The binder covers a patch of neighbouring strands on spore coat protein U from Pseudomonadota, along with the loops at their edges. It is a largely polar surface of threonines and asparagines, with a few hydrophobic and aromatic side chains among them. Every structure and effect on binding here is computed, not measured.

The target sequence: MLLSLPQPLRAATDSDTFQVTASVLAACSITANDLNFGNYNPVSGTPLNAATTLEITCTNGAAYEVGLSAGLGAGASVATRFMTNGGNQLAYSLYSDAARTSIWGETAGIDTVSGTGSGALQVLTVYGQIPGGQSVPAGLYTDTVTATITY

The starting 93-residue minibinder: SLEYVYDYIMGYIKYPDDDDLDSPEVMEVVALYYAYKNGQISFLEYLKAIAENNGLPFDEEEDEELEEEYEEEFEEQMEKFLEKRRKRKEKKQ

Predicted starting complex, target first:
Amino acid sequence: MLLSLPQPLRAATDSDTFQVTASVLAACSITANDLNFGNYNPVSGTPLNAATTLEITCTNGAAYEVGLSAGLGAGASVATRFMTNGGNQLAYSLYSDAARTSIWGETAGIDTVSGTGSGALQVLTVYGQIPGGQSVPAGLYTDTVTATITY
Amino acid sequence: SLEYVYDYIMGYIKYPDDDDLDSPEVMEVVALYYAYKNGQISFLEYLKAIAENNGLPFDEEEDEELEEEYEEEFEEQMEKFLEKRRKRKEKKQ
Repeated sequence: MLLSLPQPLRAATDSDTFQVTASVLAACSITANDLNFGNYNPVSGTPLNAATTLEITCTNGAAYEVGLSAGLGAGASVATRFMTNGGNQLAYSLYSDAARTSIWGETAGIDTVSGTGSGALQVLTVYGQIPGGQSVPAGLYTDTVTATITY
Repeated sequence: SLEYVYDYIMGYIKYPDDDDLDSPEVMEVVALYYAYKNGQISFLEYLKAIAENNGLPFDEEEDEELEEEYEEEFEEQMEKFLEKRRKRKEKKQ
């Protein structure tokens, strides 16, 4: 029988780590509102301006680009779009700035509008113009433009 | 003048016609407000754009007398209008 003093017990601890991971997906949605120019006077030399909005929601921090198609008018381009009534065409343009100097087109890195999602609703303004002095018959002129968000 | 353009805008947003929430004039007032709200244009540039697009008199030199009081009322009334407009458009869907 050995006579030894009991040693004080000290709590021993051991630890290790594990990683916790998740992947959050980038997601965007877009809603486009109609652009209505109202009444165009073909005898006036004054351009007719109008504006509308695109409503987007993207994951916070997600980069996006918004493009606008050239529309359905025969021979249209993003530089010159056409509303139509039968065989008649009324030229118009869509811009990304209030001064109407930057054509809003569909080619990424060139004439699309870029931004970063906030996780909440963001509203973009589309600026439209019908140049003055276009001699076209009276009637309702229409076009359809597709707004596409790429992320 | 600034006051004339301001009253023009208020005619659409303060006493809105429920049947005309999507007229070209209302759409313009709203779309340019978002450009203002996003910092793309100033309040003065907002008023100038509305005046030019509608053939209203607007003298930029008079606009140096622009008061913060007008801008604060404008934002208050516009946000009230937008809330009402959103609710009315939801009912039409």

The binder lays its second helix across the strands, with the following loop and third helix alongside. Each variant carries mutations in the binder and is compared with the reference, the best design so far.

What does Y34F do to predicted binding? It leaves it about as is. The binder's Tyr34, on helix 2, packs against target Val123, and phenylalanine does the same, so the hydroxyl seems dispensable. The starting design remains the reference.

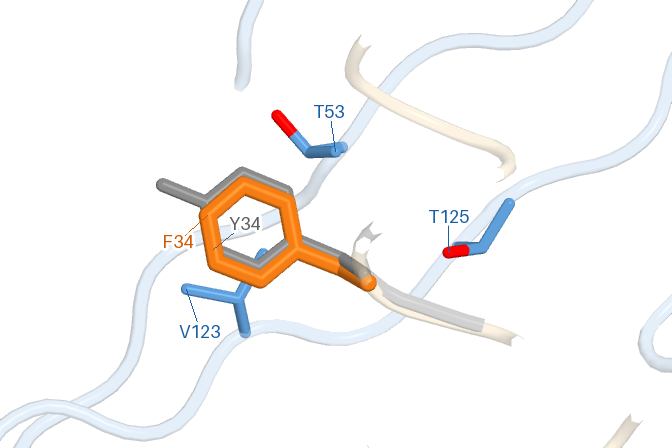
Y34F near target Thr53, Val123 and Thr125, with the old side chain gray, the new one orange and target residues blue. The close-ups each come from a single predicted structure, whose polar contacts are dashed; the description keeps to bonds found in a majority of the models.

How does predicted affinity change with A31Q/N38F/Q40F? It falls sharply, and no reliable complex emerges. In the reference, binder Ala31 nestles against target Ala51 and Thr52, with a backbone hydrogen bond to Thr125. Binder Asn38 bonds to the backbone of target Val123, and the loop's Gln40 to target Tyr127 and the Ser96 backbone. Phenylalanines cannot supply those side-chain bonds, though any of the mutations could be responsible.

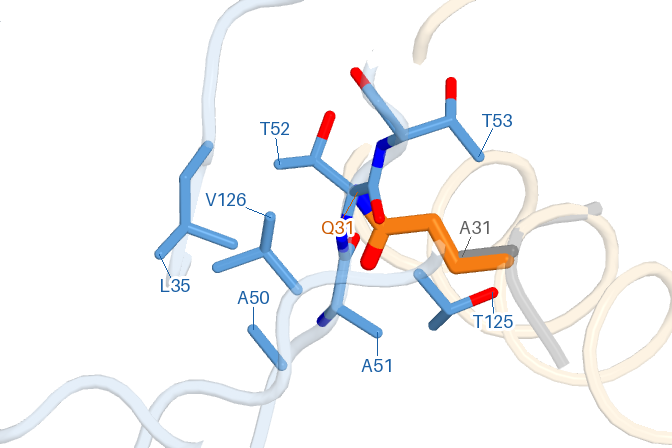
A31Q laid onto the reference pose, near target Ala51, Thr52 and Thr125.

Where does N53D rank in predicted binding? Above the reference, which it replaces. On helix 3, aspartate packs against and hydrogen-bonds to target Asn49 just as asparagine did, while binder Met27 gains contact with target Asp34. A charged acceptor may suit the Asn49 amide better, but the contacts alone do not establish that.

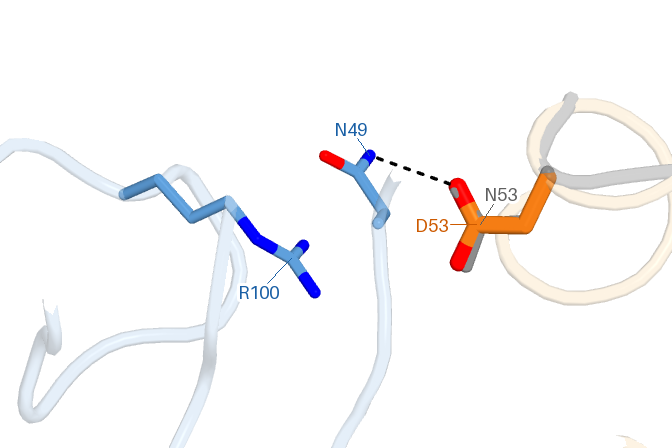
N53D beside target Asn49 and Arg100.

Is predicted binding lost or kept with A31V/L32A/Q40R? It declines steeply, leaving the binder's placement uncertain. Valine adds branching at the close contact of Ala31, alanine shortens the leucine that rested on target Tyr127, and arginine replaces Gln40's amide with a long, charged group. These effects cannot be separated.

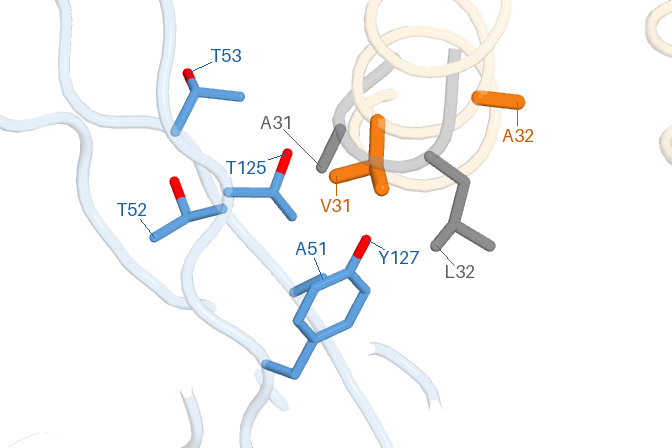
A31V and L32A near target Ala51, Thr52, Thr125 and Tyr127.

Tighter or looser after A31L/Y34W? Much looser, by prediction, with no dependable pose. Both mutations enlarge helix 2 side chains already touching the target, at Ala51 and Thr52 and at Val123 respectively, so crowding is plausible.

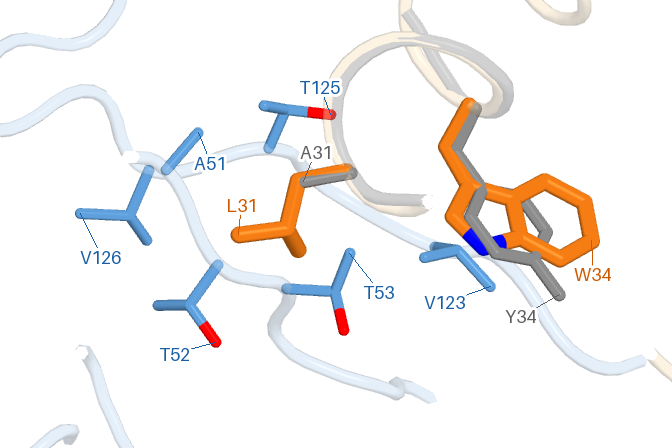
A31L and Y34W laid onto the reference pose, near target Ala51, Thr52 and Val123.

What is P24N/E28F expected to do to binding? It erodes it badly, and the complex becomes uncertain. Binder Pro24 lies against the target loop of Asn36, Phe37 and Gly38, while Glu28 only grazes target Ala51. Losing proline's rigid, nonpolar ring may matter, as may adding a bulky aromatic one helical turn away.

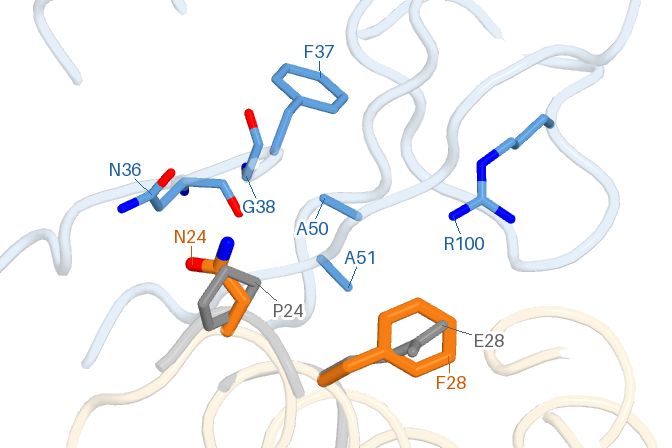
P24N and E28F near target Asn36, Phe37, Gly38 and Ala51.

Which way does predicted affinity move with A49I/R85W? It rises, and this variant becomes the reference. Neither binder position had a steady target contact. Now Ile49, on helix 3, brushes target Ala98, while Trp85, on helix 4, still has none. Binder Met27 also shifts its packing from target Asp34 to Thr52. These small changes do not clearly explain the gain.

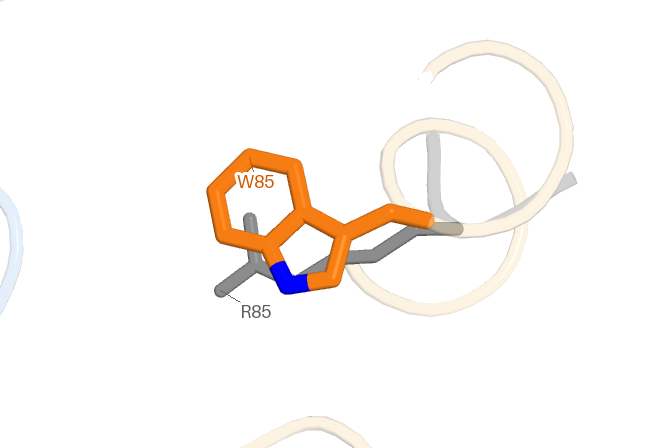
R85W, with no target residue close enough to be drawn.

How should A35N/D53N/E68A rank in predicted binding? Far below the reference, with no trustworthy pose. Binder Ala35 lightly touches target Thr125 and Tyr127, where asparagine may not fit. D53N also undoes an earlier gain, while Glu68, on helix 4, had no steady target contact to lose.

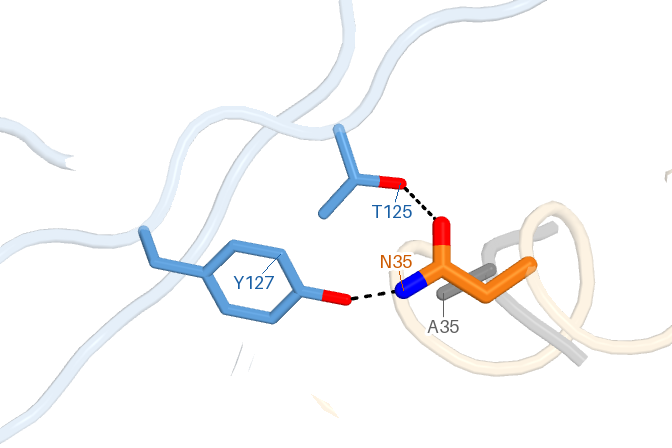
A35N beside target Thr125 and Tyr127.

Is binding predicted to be lost or kept with A31Q alone? It declines severely, and this single mutation is enough to leave the pose in doubt. Alanine's methyl group lies on target Ala51 and Thr52, with its backbone close enough to bond to Thr125. A longer side chain probably prevents that close approach.

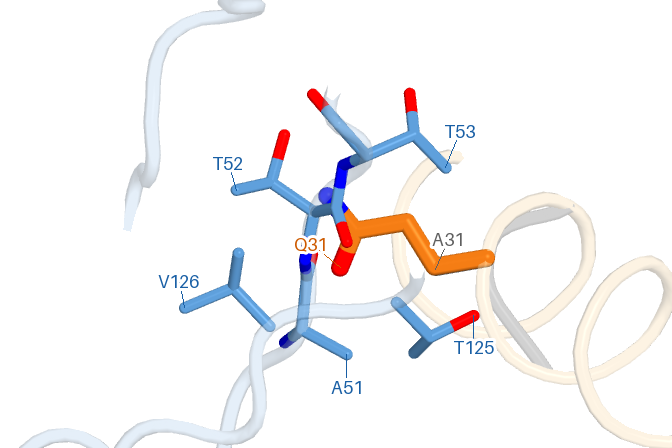
A31Q laid onto the reference pose, near target Ala51, Thr52, Thr53 and Thr125.

Is the modelled binding tighter or looser after M27S/A31Y/Y34G? Far looser, and the binder shifts. Its Tyr31 packs on target Asn33 and Thr52 without the bond to Thr125, Ser27 loses methionine's contact with Thr52, and Gly34 scarcely reaches Val123. Binder Asn38 and Gln40 lose their bonds to the target backbone, and new contacts between binder Glu28 and target Ala51 evidently do not compensate.

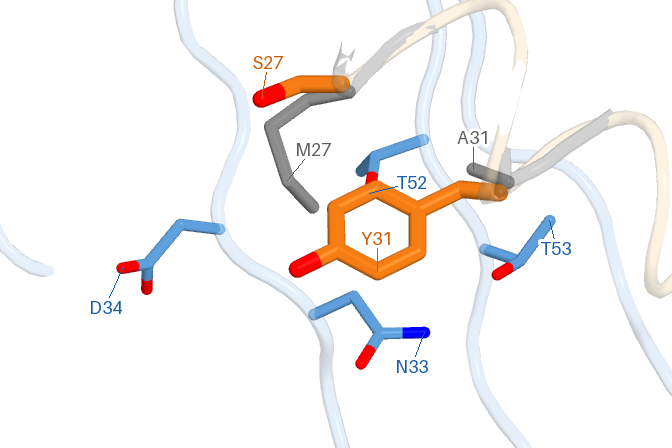
A31Y and M27S near target Asn33, Asp34 and Thr52, with the old binder laid onto the new pose.

What effect does A35G have on predicted binding? Very little, so the reference stands. Alanine's light touch on target Thr125 and Tyr127 gives way to a hydrogen bond from the glycine backbone to Thr125. Glycine's poorer helix propensity may offset that bond.

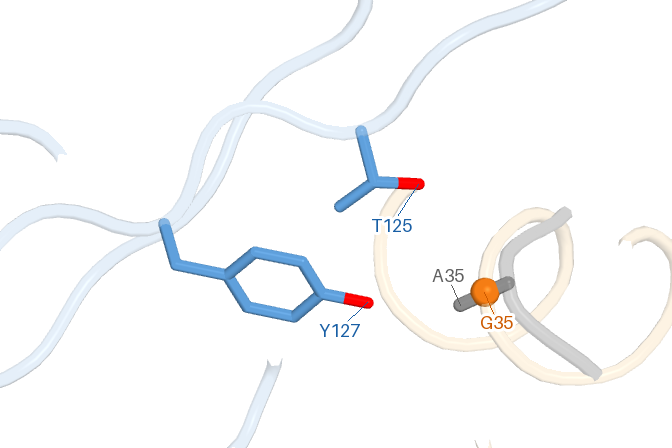
A35G beside target Thr125 and Tyr127.

What happens to predicted affinity with Y34F/A35Y/I41W? It drops heavily, with no convincing complex. Y34F was tolerated alone, so suspicion falls on the other mutations. They put large rings where binder Ala35 just met target Thr125 and Tyr127, and where the loop's Ile41 skimmed target Ala98.

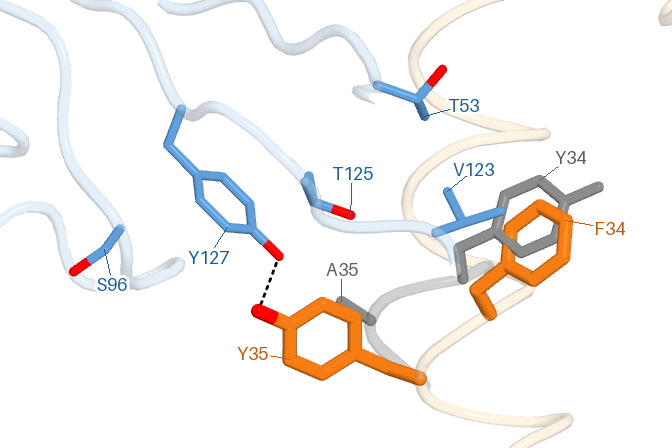
A35Y and Y34F near target Val123, Thr125 and Tyr127.

Where do the predictions place Q40G/A51L/D53N? Far below the reference. Glycine loses all of Gln40's bonding and packing at target Ser96 and Tyr127. Binder Asn53 still engages target Asn49, and binder position 51 has no steady target contact before or after. The missing glutamine is the likeliest cause, though giving up Asp53 may contribute.

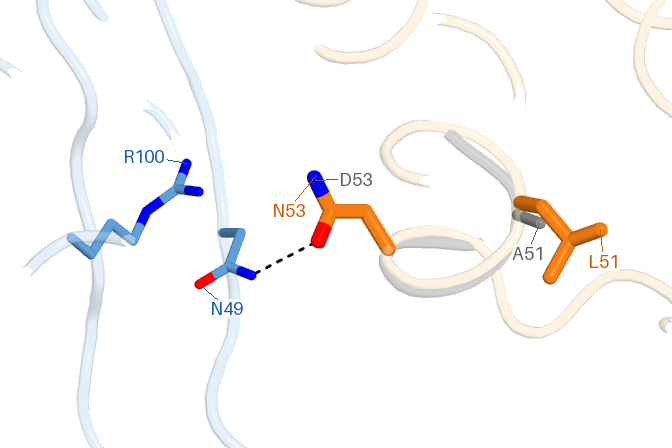
D53N and A51L near target Asn49 and Arg100.

Is predicted binding lost or kept with L32F/K37R/Q40I? It declines sharply, and the pose is unreliable. Isoleucine cannot reproduce Gln40's hydrogen bonds, and phenylalanine may crowd target Tyr127, where binder Leu32 packed. Binder Lys37 had no steady target contact, making its conservative replacement less suspect.

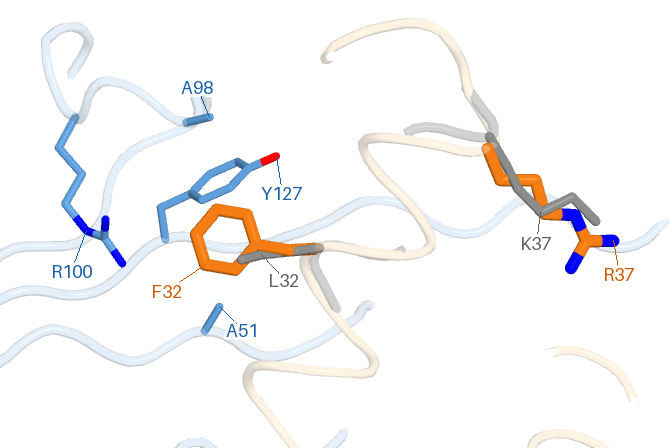
L32F and K37R near target Ala51, Ala98 and Tyr127.

Tighter or looser with V30I/E67L/F81Y? Tighter, by prediction, so all these mutations are carried forward. Position 30 on helix 2 and positions 67 and 81 on helix 4 make no steady target contact, before or after. Yet binder Arg86 gains a salt bridge to target Glu55, while binder Leu32 eases off target Tyr127. The mutations may reposition helix 4, but none can be credited individually.

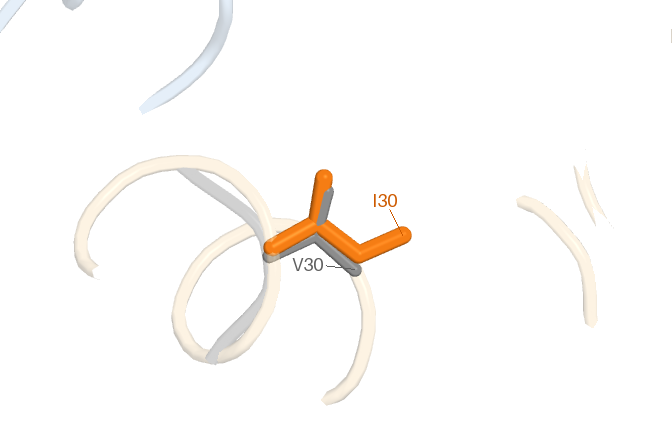
V30I, with no target residue close enough to be drawn.

How does A31I/L32F/I49M change predicted binding? It erodes it greatly, with no credible placement. Isoleucine again adds bulk at binder position 31, against target Ala51 and Thr52, which may be explanation enough. The other mutations alter only faint contacts with target Tyr127 and Ala98.

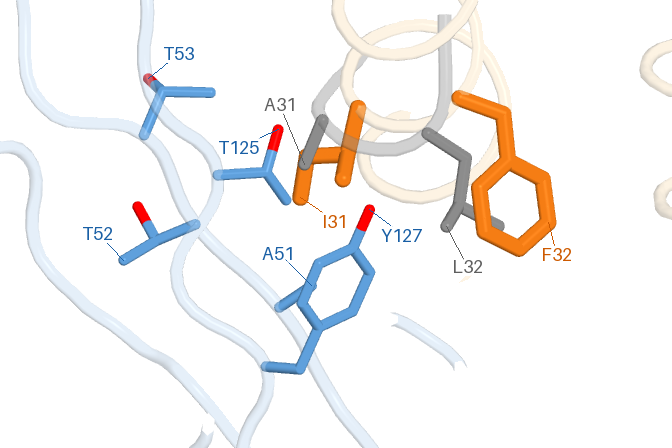
A31I and L32F near target Ala51, Thr52 and Tyr127.

How does predicted affinity respond to Y34F/N38L/W85Y? It falls a long way. Binder Phe34 still packs on target Val123, but Leu38 cannot make asparagine's bond to that residue's backbone. Tyr85 loses the slight contact Trp85 now has with target Asn33 and Glu55. The salt bridge from binder Arg86 and the packing of Met27 also disappear, apparently outweighing new contacts from binder Asp22 to target Asn36 and Leu32 to Tyr127.

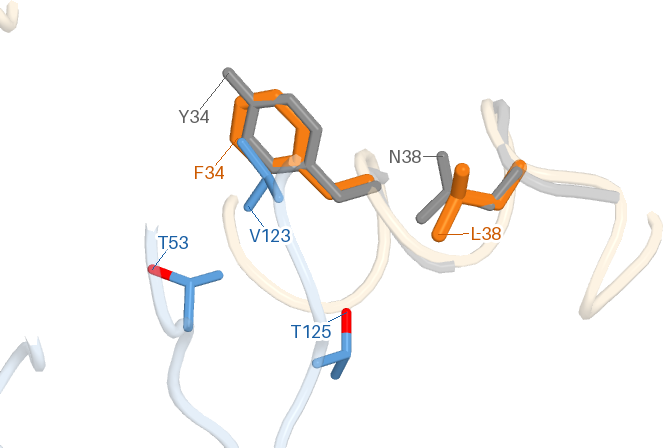
Y34F and N38L near target Thr53, Val123 and Thr125.

The best design overall carries V30I/A49I/N53D/E67L/F81Y/R85W. It has a confidently modelled interface and is predicted to bind far better than the start.

Its sequence: SLEYVYDYIMGYIKYPDDDDLDSPEVMEVIALYYAYKNGQISFLEYLKIIAEDNGLPFDEEEDEELLEEYEEEFEEQMEKYLEKWRKRKEKKQ

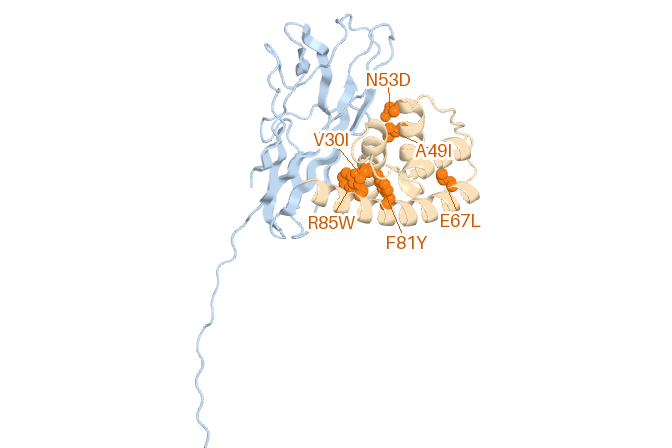
The final complex, with the target pale blue, the binder pale orange and side chains that differ from the start as orange spheres.

The predictions favor a helix lying close against the target's strands, with small side chains at the closest points. Binder position 31 suits alanine, against target Ala51, Thr52 and Thr125, and position 35 accepts alanine or glycine. Around them, binder Pro24 covers target Asn36 and Phe37, Met27 rests on Thr52, and tyrosine or phenylalanine at position 34 covers Val123.

Polar side chains secure the edges: binder Asn38 at the backbone of target Val123, Gln40 at Ser96 and Tyr127, and Asp53, preferred over asparagine, at Asn49. From helix 4, binder Arg86 pairs with target Glu55 and Lys89 bonds to target Asn33.

The predictions argue against bulk at binder position 31 and, less certainly because other mutations came along, against enlarging positions 32 or 35 or replacing Pro24, Asn38 or Gln40. They favor keeping this central face intact and varying its rim and the residues behind it.